# Questions for a Nanobody on Phenylalanyl-tRNA Synthetase Subunit Alpha

Target, phenylalanyl-tRNA synthetase subunit alpha (FARSA, pheS): MSHVLHDIEKQIVKLLKSTPNLTEEELAEKTKLSMDQIRRGVEWLRQKKLADVNDHTNISYSLGKNGLDALKNGLPERKLANLVKDGPKTFDEIRSSLQGLDFNASIAHAKKNGWINIEKTDTGSKISLKQEPTESQDEYVISLIDKTQKPRPDLVKSLMERPDFIIEHEEKQNQSLLLKPVKILILKN

Starting nanobody, each chain being numbered sequentially from its first residue: QVQLVESGGGLVQAGGSLRLSCAASGIDFVFAGLAWYRQDPGKQRALVARIGILGSIKYDDSVKGRFTISRDNAKNTVHLQMNSLKPEDTAVYYCNAFDPPSKVHYWGQGTQVTVSS

Every structure and every binding outcome below is computed, not measured.

## Step 1: Tryptophan in place of Phe98

The starting design is the first baseline. Its Phe98, in CDR3, lies against the target's Thr134 and Glu135. What happens when tryptophan, a larger aromatic, takes its place?

Result: The edit is predicted to be neutral, and the baseline stays as it is. Trp98 covers the same two target residues, and its side chain adds a hydrogen bond to the backbone of Glu135. Probably one aromatic ring does much the same work as the other here, with the extra bond counting for little.

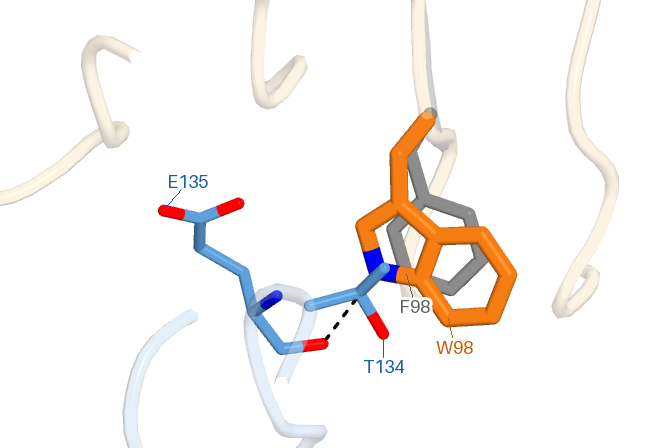
Tryptophan in place of Phe98, near the target's Thr134 and Glu135, with the old side chain in gray, the new one in orange and the target's residues in blue. The close-ups each come from a single predicted structure, whose polar contacts are dashed; the discussion ignores those that don't recur across predictions.

## Step 2: Lysine in place of Arg50, phenylalanine in place of Leu54, proline in place of Phe98

In the baseline, Arg50 in CDR2 hydrogen-bonds to the backbone of the target's Pro133. Leu54, also in CDR2, rests on Glu139 and Ser143, and Phe98 meets Thr134 and Glu135. Can all three change at once?

Result: Predicted affinity falls sharply, so the baseline is unchanged. The model finds no reliable placement for this variant, which leaves no new contacts to read. Proline lacks the aromatic ring of Phe98, a plausible part of the loss, but the three edits cannot be separated.

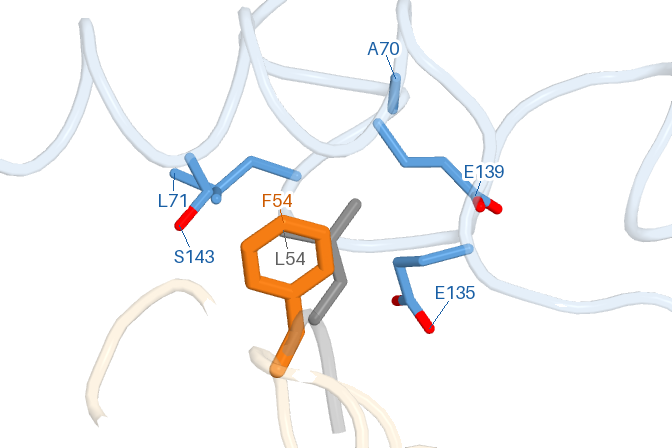
Phenylalanine in place of Leu54, laid onto the baseline's pose, with the target's Ala70, Leu71, Glu135, Glu139 and Ser143.

## Step 3: Isoleucine in place of Leu54, tryptophan in place of Phe98, leucine in place of Pro101

Leu54 touches the target's Glu139 and Ser143, Phe98 touches Thr134 and Glu135, and Pro101, in CDR3, sits against Tyr140. Two of these edits swap one nonpolar side chain for another, and the third is the tryptophan of step 1. Does the trio hold?

Result: The set is computed to be strongly unfavorable, and the baseline stays. Again no dependable pose emerges. Tryptophan alone was neutral, so suspicion shifts toward Ile54, Leu101 or the combination, though nothing here tells them apart.

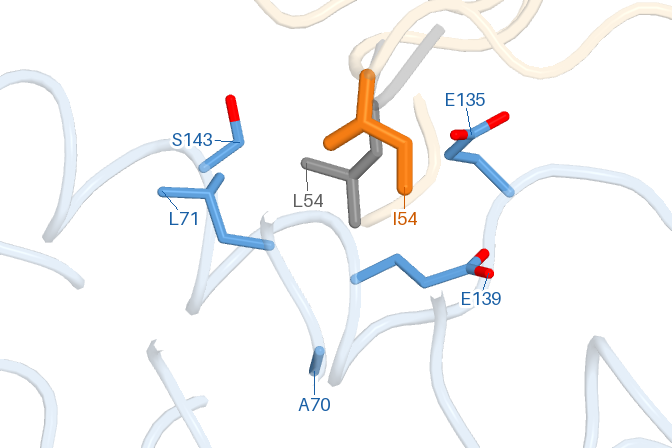
Isoleucine in place of Leu54, laid onto the baseline's pose, with the target's Ala70, Leu71, Glu135, Glu139 and Ser143.

## Step 4: Tyrosine in place of Lys58

Lys58, in CDR2, lies along the target's Glu132 and forms a salt bridge with it. Tyrosine brings an aromatic ring but no positive charge. Which matters more at this spot?

Result: The variant is predicted to bind more tightly, and Tyr58 is carried forward into a new baseline. It still rests on Glu132, though the salt bridge is gone. The ring's broader surface may more than repay the lost charge; the contacts alone do not prove it.

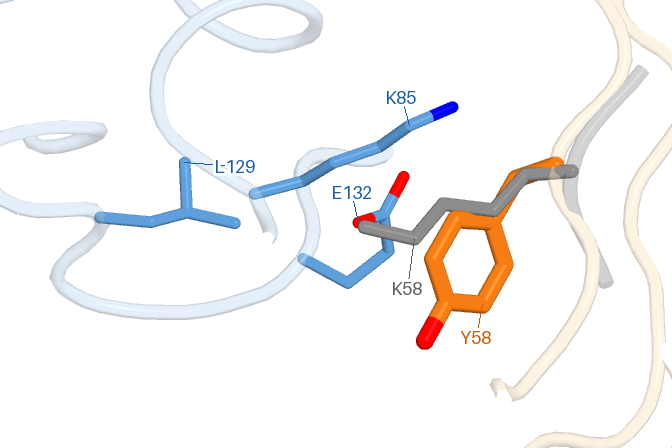
Tyrosine in place of Lys58, with the target's Lys85, Leu129 and Glu132.

## Step 5: Valine in place of Ile53, arginine in place of Tyr58, glycine in place of Pro100

Ile53, in CDR2, touches the target's Glu135, Tyr140 and Ser143. Tyr58 covers Glu132. Pro100, in CDR3, meets Glu135 and Tyr140, and its backbone hydrogen-bonds to Gln137. What if two side chains shrink while a positive charge returns at position 58?

Result: Predicted affinity drops by a large margin, and the baseline keeps its residues. The variant has no trustworthy pose. Valine and glycine both offer less nonpolar surface, which may contribute, but no single edit can be blamed.

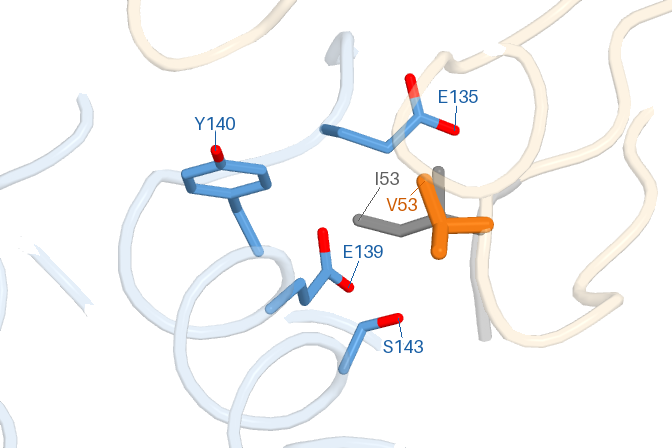
Valine in place of Ile53, laid onto the baseline's pose, with the target's Glu135, Glu139, Tyr140 and Ser143.

## Step 6: Tryptophan in place of Val30, histidine in place of Phe31, histidine in place of Leu54

Val30 and Phe31 sit in CDR1. Val30 touches the target's Lys147, while Phe31 spans Tyr140, Ser143, Leu144, Lys147 and Gln149. Leu54 reaches Glu139, Ile142 and Ser143. Do a larger ring and two polar ones improve this surface?

Result: The variant is predicted to bind more weakly, and the baseline stands. Trp30 still meets Lys147. His31 keeps Tyr140, Ser143 and Leu144 and hydrogen-bonds to Ser143, side chain and backbone, but loses Lys147 and Gln149. His54 hydrogen-bonds to the backbone of Glu139. Arg50 gains a salt bridge with Glu135, whereas Ile53 leaves Tyr140, Phe98 leaves Glu135, and Pro100 loses its bond to Gln137. Perhaps the new polar contacts do not repay the lost nonpolar ones.

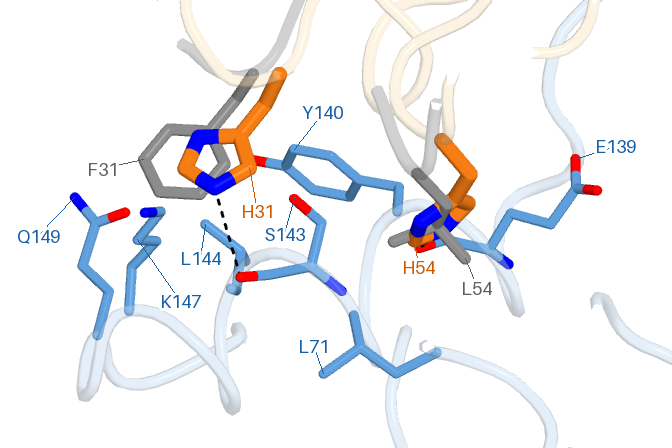
Histidine in place of Phe31 and of Leu54, with the target's Leu71, Glu139, Tyr140, Ser143, Leu144, Lys147 and Gln149.

## Step 7: Glutamate in place of Val104

Val104 is in CDR3 but has no lasting contact with the target. Does a negative charge there make any difference?

Result: Hardly any: the edit is predicted to be neutral, and the baseline does not change. Glu104 finds no lasting target contact either, although Pro100's backbone bond to Gln137 disappears. A side chain this detached from the target probably has little to act on.

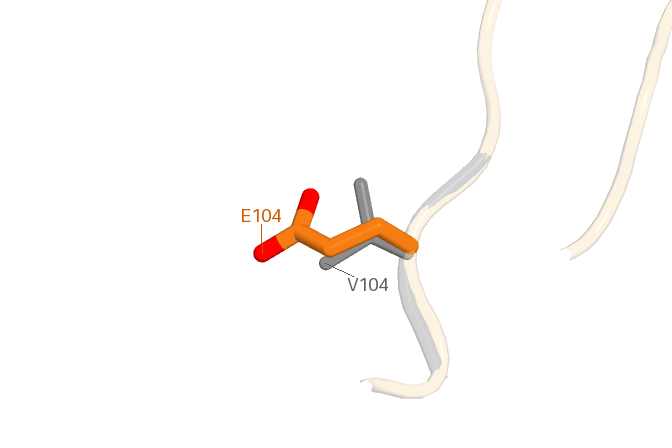
Glutamate in place of Val104, with no target residue close enough to be drawn.

## Step 8: Proline in place of Ile53, arginine in place of Ser56, glycine in place of Pro100

Ile53 touches the target's Glu135, Tyr140 and Ser143. Ser56, in CDR2, touches Arg78. Pro100 meets Glu135 and Tyr140, with its backbone bonded to Gln137. How does the loop take these three?

Result: The combination is predicted to be highly deleterious, so the baseline remains. No usable pose appears. Arg56 would bring positive charge toward the target's Arg78, a likely source of repulsion, but the other two edits could matter as much.

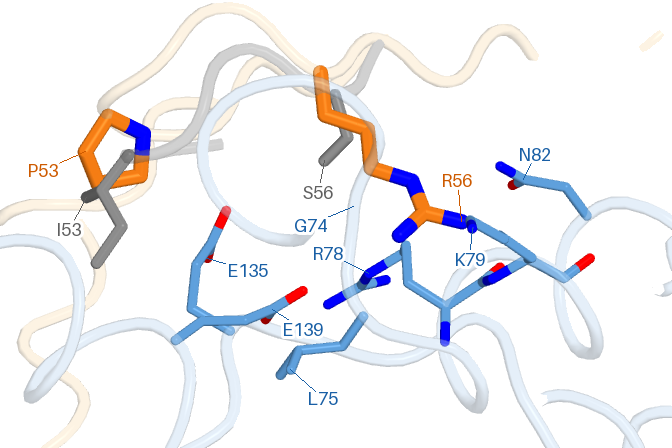
Arginine in place of Ser56 and proline in place of Ile53, laid onto the baseline's pose, with the target's Gly74, Leu75, Arg78, Lys79, Asn82, Glu135 and Glu139.

## Step 9: Phenylalanine in place of Arg50, arginine in place of Tyr58, proline in place of Phe98

Arg50 now touches the target's Thr134, Tyr58 covers Glu132, and Phe98 lies on Thr134 and Glu135. Can an aromatic and a positive charge trade places in CDR2 while CDR3 loses its ring?

Result: Computed binding becomes far weaker, and none of the edits is kept. The model cannot settle the variant on the target. Loss of the aromatic side chains at 58 and 98 is one possible reason, but the edits came together.

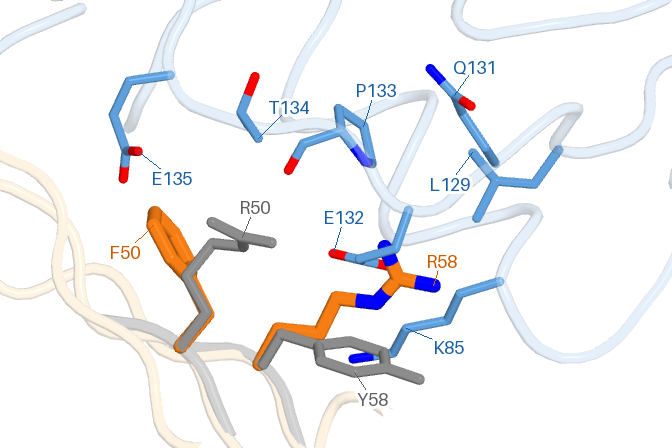
Phenylalanine in place of Arg50 and arginine in place of Tyr58, laid onto the baseline's pose, with the target's Lys85, Leu129, Gln131, Glu132, Pro133, Thr134 and Glu135.

## Step 10: Arginine in place of Phe31, leucine in place of Arg50, histidine in place of Pro101

Phe31 spans the target's Tyr140, Ser143, Leu144, Lys147 and Gln149. Arg50 touches Thr134, and Pro101 touches Tyr140. What follows when charge moves from position 50 to position 31?

Result: A steep fall in predicted affinity follows, and the baseline is kept. There is no pose firm enough to interpret. Arg31 would put positive charge near the target's Lys147, which is probably unhelpful, though its share of the loss is unknown.

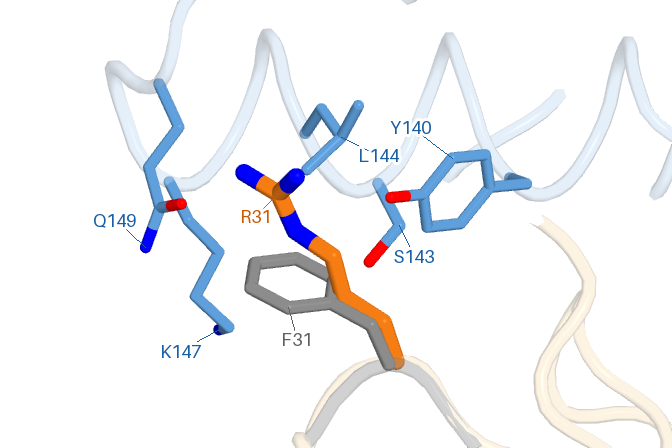
Arginine in place of Phe31, laid onto the baseline's pose, with the target's Tyr140, Ser143, Leu144, Lys147 and Gln149.

## Step 11: Proline in place of Val30, threonine in place of Leu54, tryptophan in place of Phe98

Val30 touches the target's Lys147, Leu54 touches Glu139, Ile142 and Ser143, and Phe98 touches Thr134 and Glu135. Two nonpolar contacts are at stake, and the tryptophan of step 1 returns. What is the balance?

Result: The set is computed to be favorable, and all three edits join Tyr58 in the new baseline. Pro30 has no lasting contact, and Thr54 only grazes Ser143. Trp98 keeps its neighbors and hydrogen-bonds to the backbone of Glu135. Elsewhere, Arg50 gains a salt bridge with Glu135, Pro101's backbone bonds to Gln137, and Lys103 touches Gln137, while Ile53 loses Tyr140. The binder's Asp61 also no longer sits near the target's like-charged Asp86. Better charge pairing may explain the gain, but the edits cannot be credited singly.

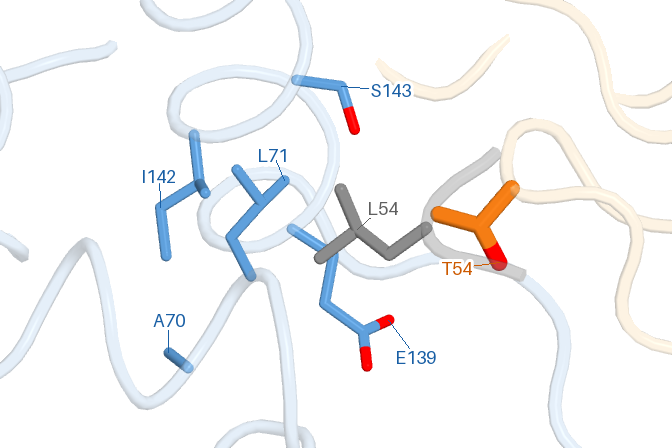
Threonine in place of Leu54, with the target's Ala70, Leu71, Glu139, Ile142 and Ser143.

## Step 12: Glycine in place of Phe31, valine in place of Gly52, valine in place of Ile53

Phe31 still spans the target's Tyr140, Ser143, Leu144, Lys147 and Gln149. Gly52, in CDR2, lightly touches Glu135. Ile53 rests on Glu135 and hydrogen-bonds to it through its own backbone. Can these loops be resculpted?

Result: The trio is predicted to bind much more weakly, leaving the baseline as it was. No credible pose is found. Glycine removes the whole aromatic side chain of Phe31, a likely contributor that this step does not isolate.

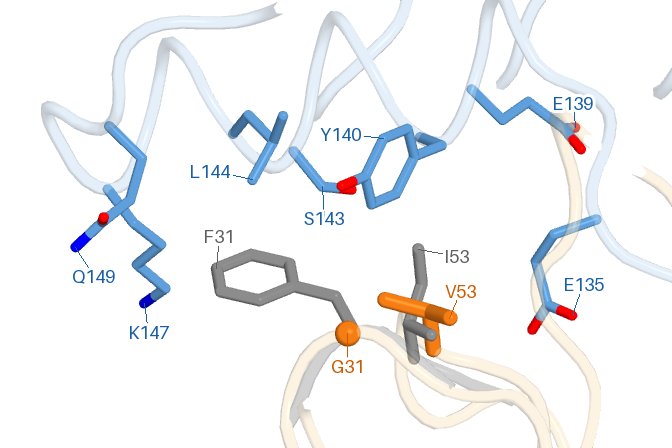
Glycine in place of Phe31 and valine in place of Ile53, laid onto the baseline's pose, with the target's Glu135, Glu139, Tyr140, Ser143, Leu144, Lys147 and Gln149.

## Step 13: Valine in place of Arg50

Arg50 touches the target's Thr134 and forms a salt bridge with Glu135. Valine is smaller and uncharged. How much rests on this one side chain?

Result: A great deal, by prediction: the single edit is computed to be severely unfavorable, and Arg50 stays. The pose is lost. Valine cannot pair with Glu135, which is the probable reason.

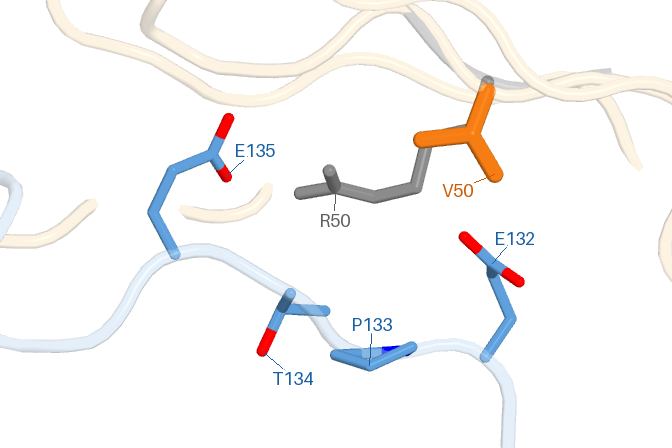
Valine in place of Arg50, laid onto the baseline's pose, with the target's Glu132, Pro133, Thr134 and Glu135.

## Step 14: Proline in place of Gly33

Gly33, in CDR1, makes only slight contact with the target's Glu135. Is there room for proline?

Result: Predicted affinity falls heavily, and Gly33 is retained. The variant yields no clear pose. So slight a contact does not explain so large a loss; proline's rigidity may disturb the loop itself.

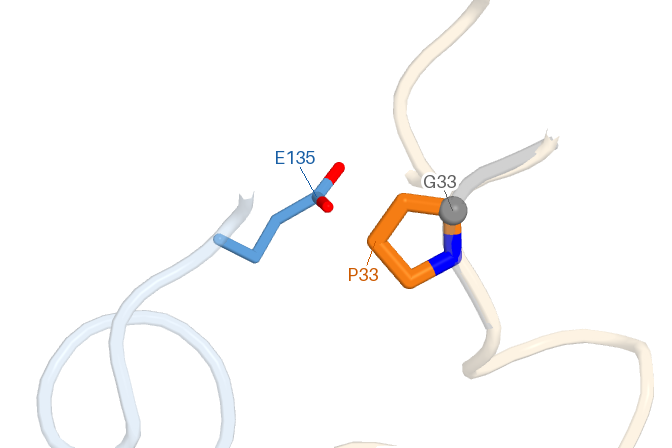
Proline in place of Gly33, laid onto the baseline's pose, with the target's Glu135.

## Step 15: Serine in place of Pro101

Pro101 lies against the target's Tyr140, and its backbone hydrogen-bonds to Gln137. Will a small polar side chain serve as well?

Result: It is predicted to be strongly deleterious, and Pro101 remains. No convincing pose is left. Serine offers less nonpolar surface to Tyr140, a reasonable but unproven explanation.

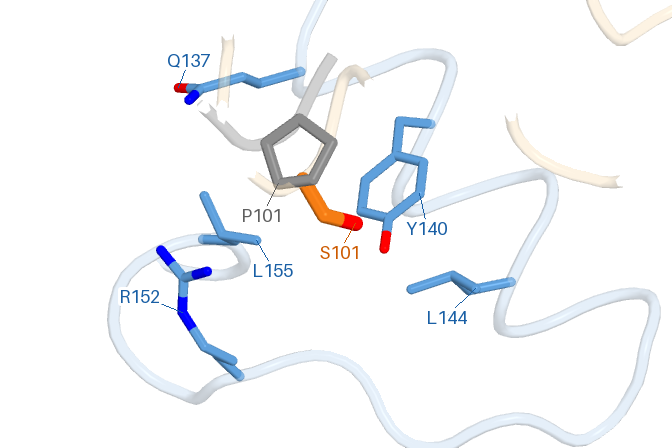
Serine in place of Pro101, laid onto the baseline's pose, with the target's Gln137, Tyr140, Leu144, Arg152 and Leu155.

## The best design

The overall best is the design from step 11, carrying Pro30, Thr54, Tyr58 and Trp98. It is predicted to bind far more tightly than the start.

Best nanobody: QVQLVESGGGLVQAGGSLRLSCAASGIDFPFAGLAWYRQDPGKQRALVARIGITGSIYYDDSVKGRFTISRDNAKNTVHLQMNSLKPEDTAVYYCNAWDPPSKVHYWGQGTQVTVSS

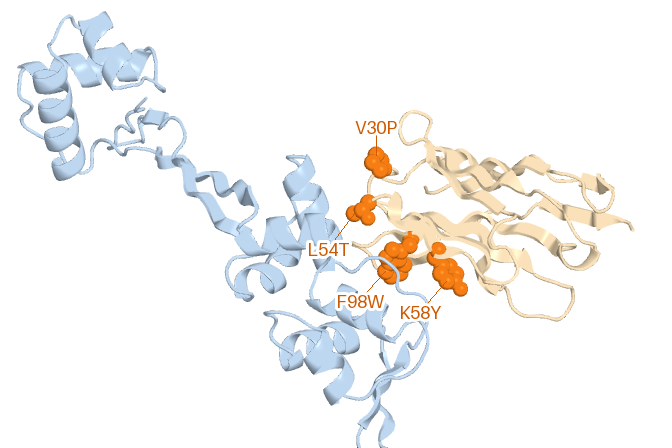
The whole final complex, with the target in pale blue, the binder in pale orange and the side chains that differ from the start as orange spheres.

## What this target wants from a binder

The predictions favor a positive charge at position 50, facing the target's Glu135. Removing it alone is computed to be very costly, and even lysine appears only in a losing set.

They favor aromatic side chains at three places: Phe31 over the stretch from Tyr140 to Gln149, Tyr58 on Glu132, and Phe98 or Trp98 on Thr134 and Glu135. Only the gain from Tyr58 and the near equality of Phe98 and Trp98 are shown by single edits. The replacements for Phe31 were always tested in company.

Pro101 against Tyr140 and the compact Gly33 are each supported by a single edit. Ile53 and Pro100 look worth keeping, but their replacements came only in groups. Pro30 and Thr54 belong to a favorable set, with their separate effects unknown, and position 104 seems tolerant of charge.

What to avoid, on these predictions, is an uncharged residue at 50, proline at 33 or serine at 101. With less certainty, the same goes for proline at 98, and for extra positive charge near the target's Lys147 or Arg78.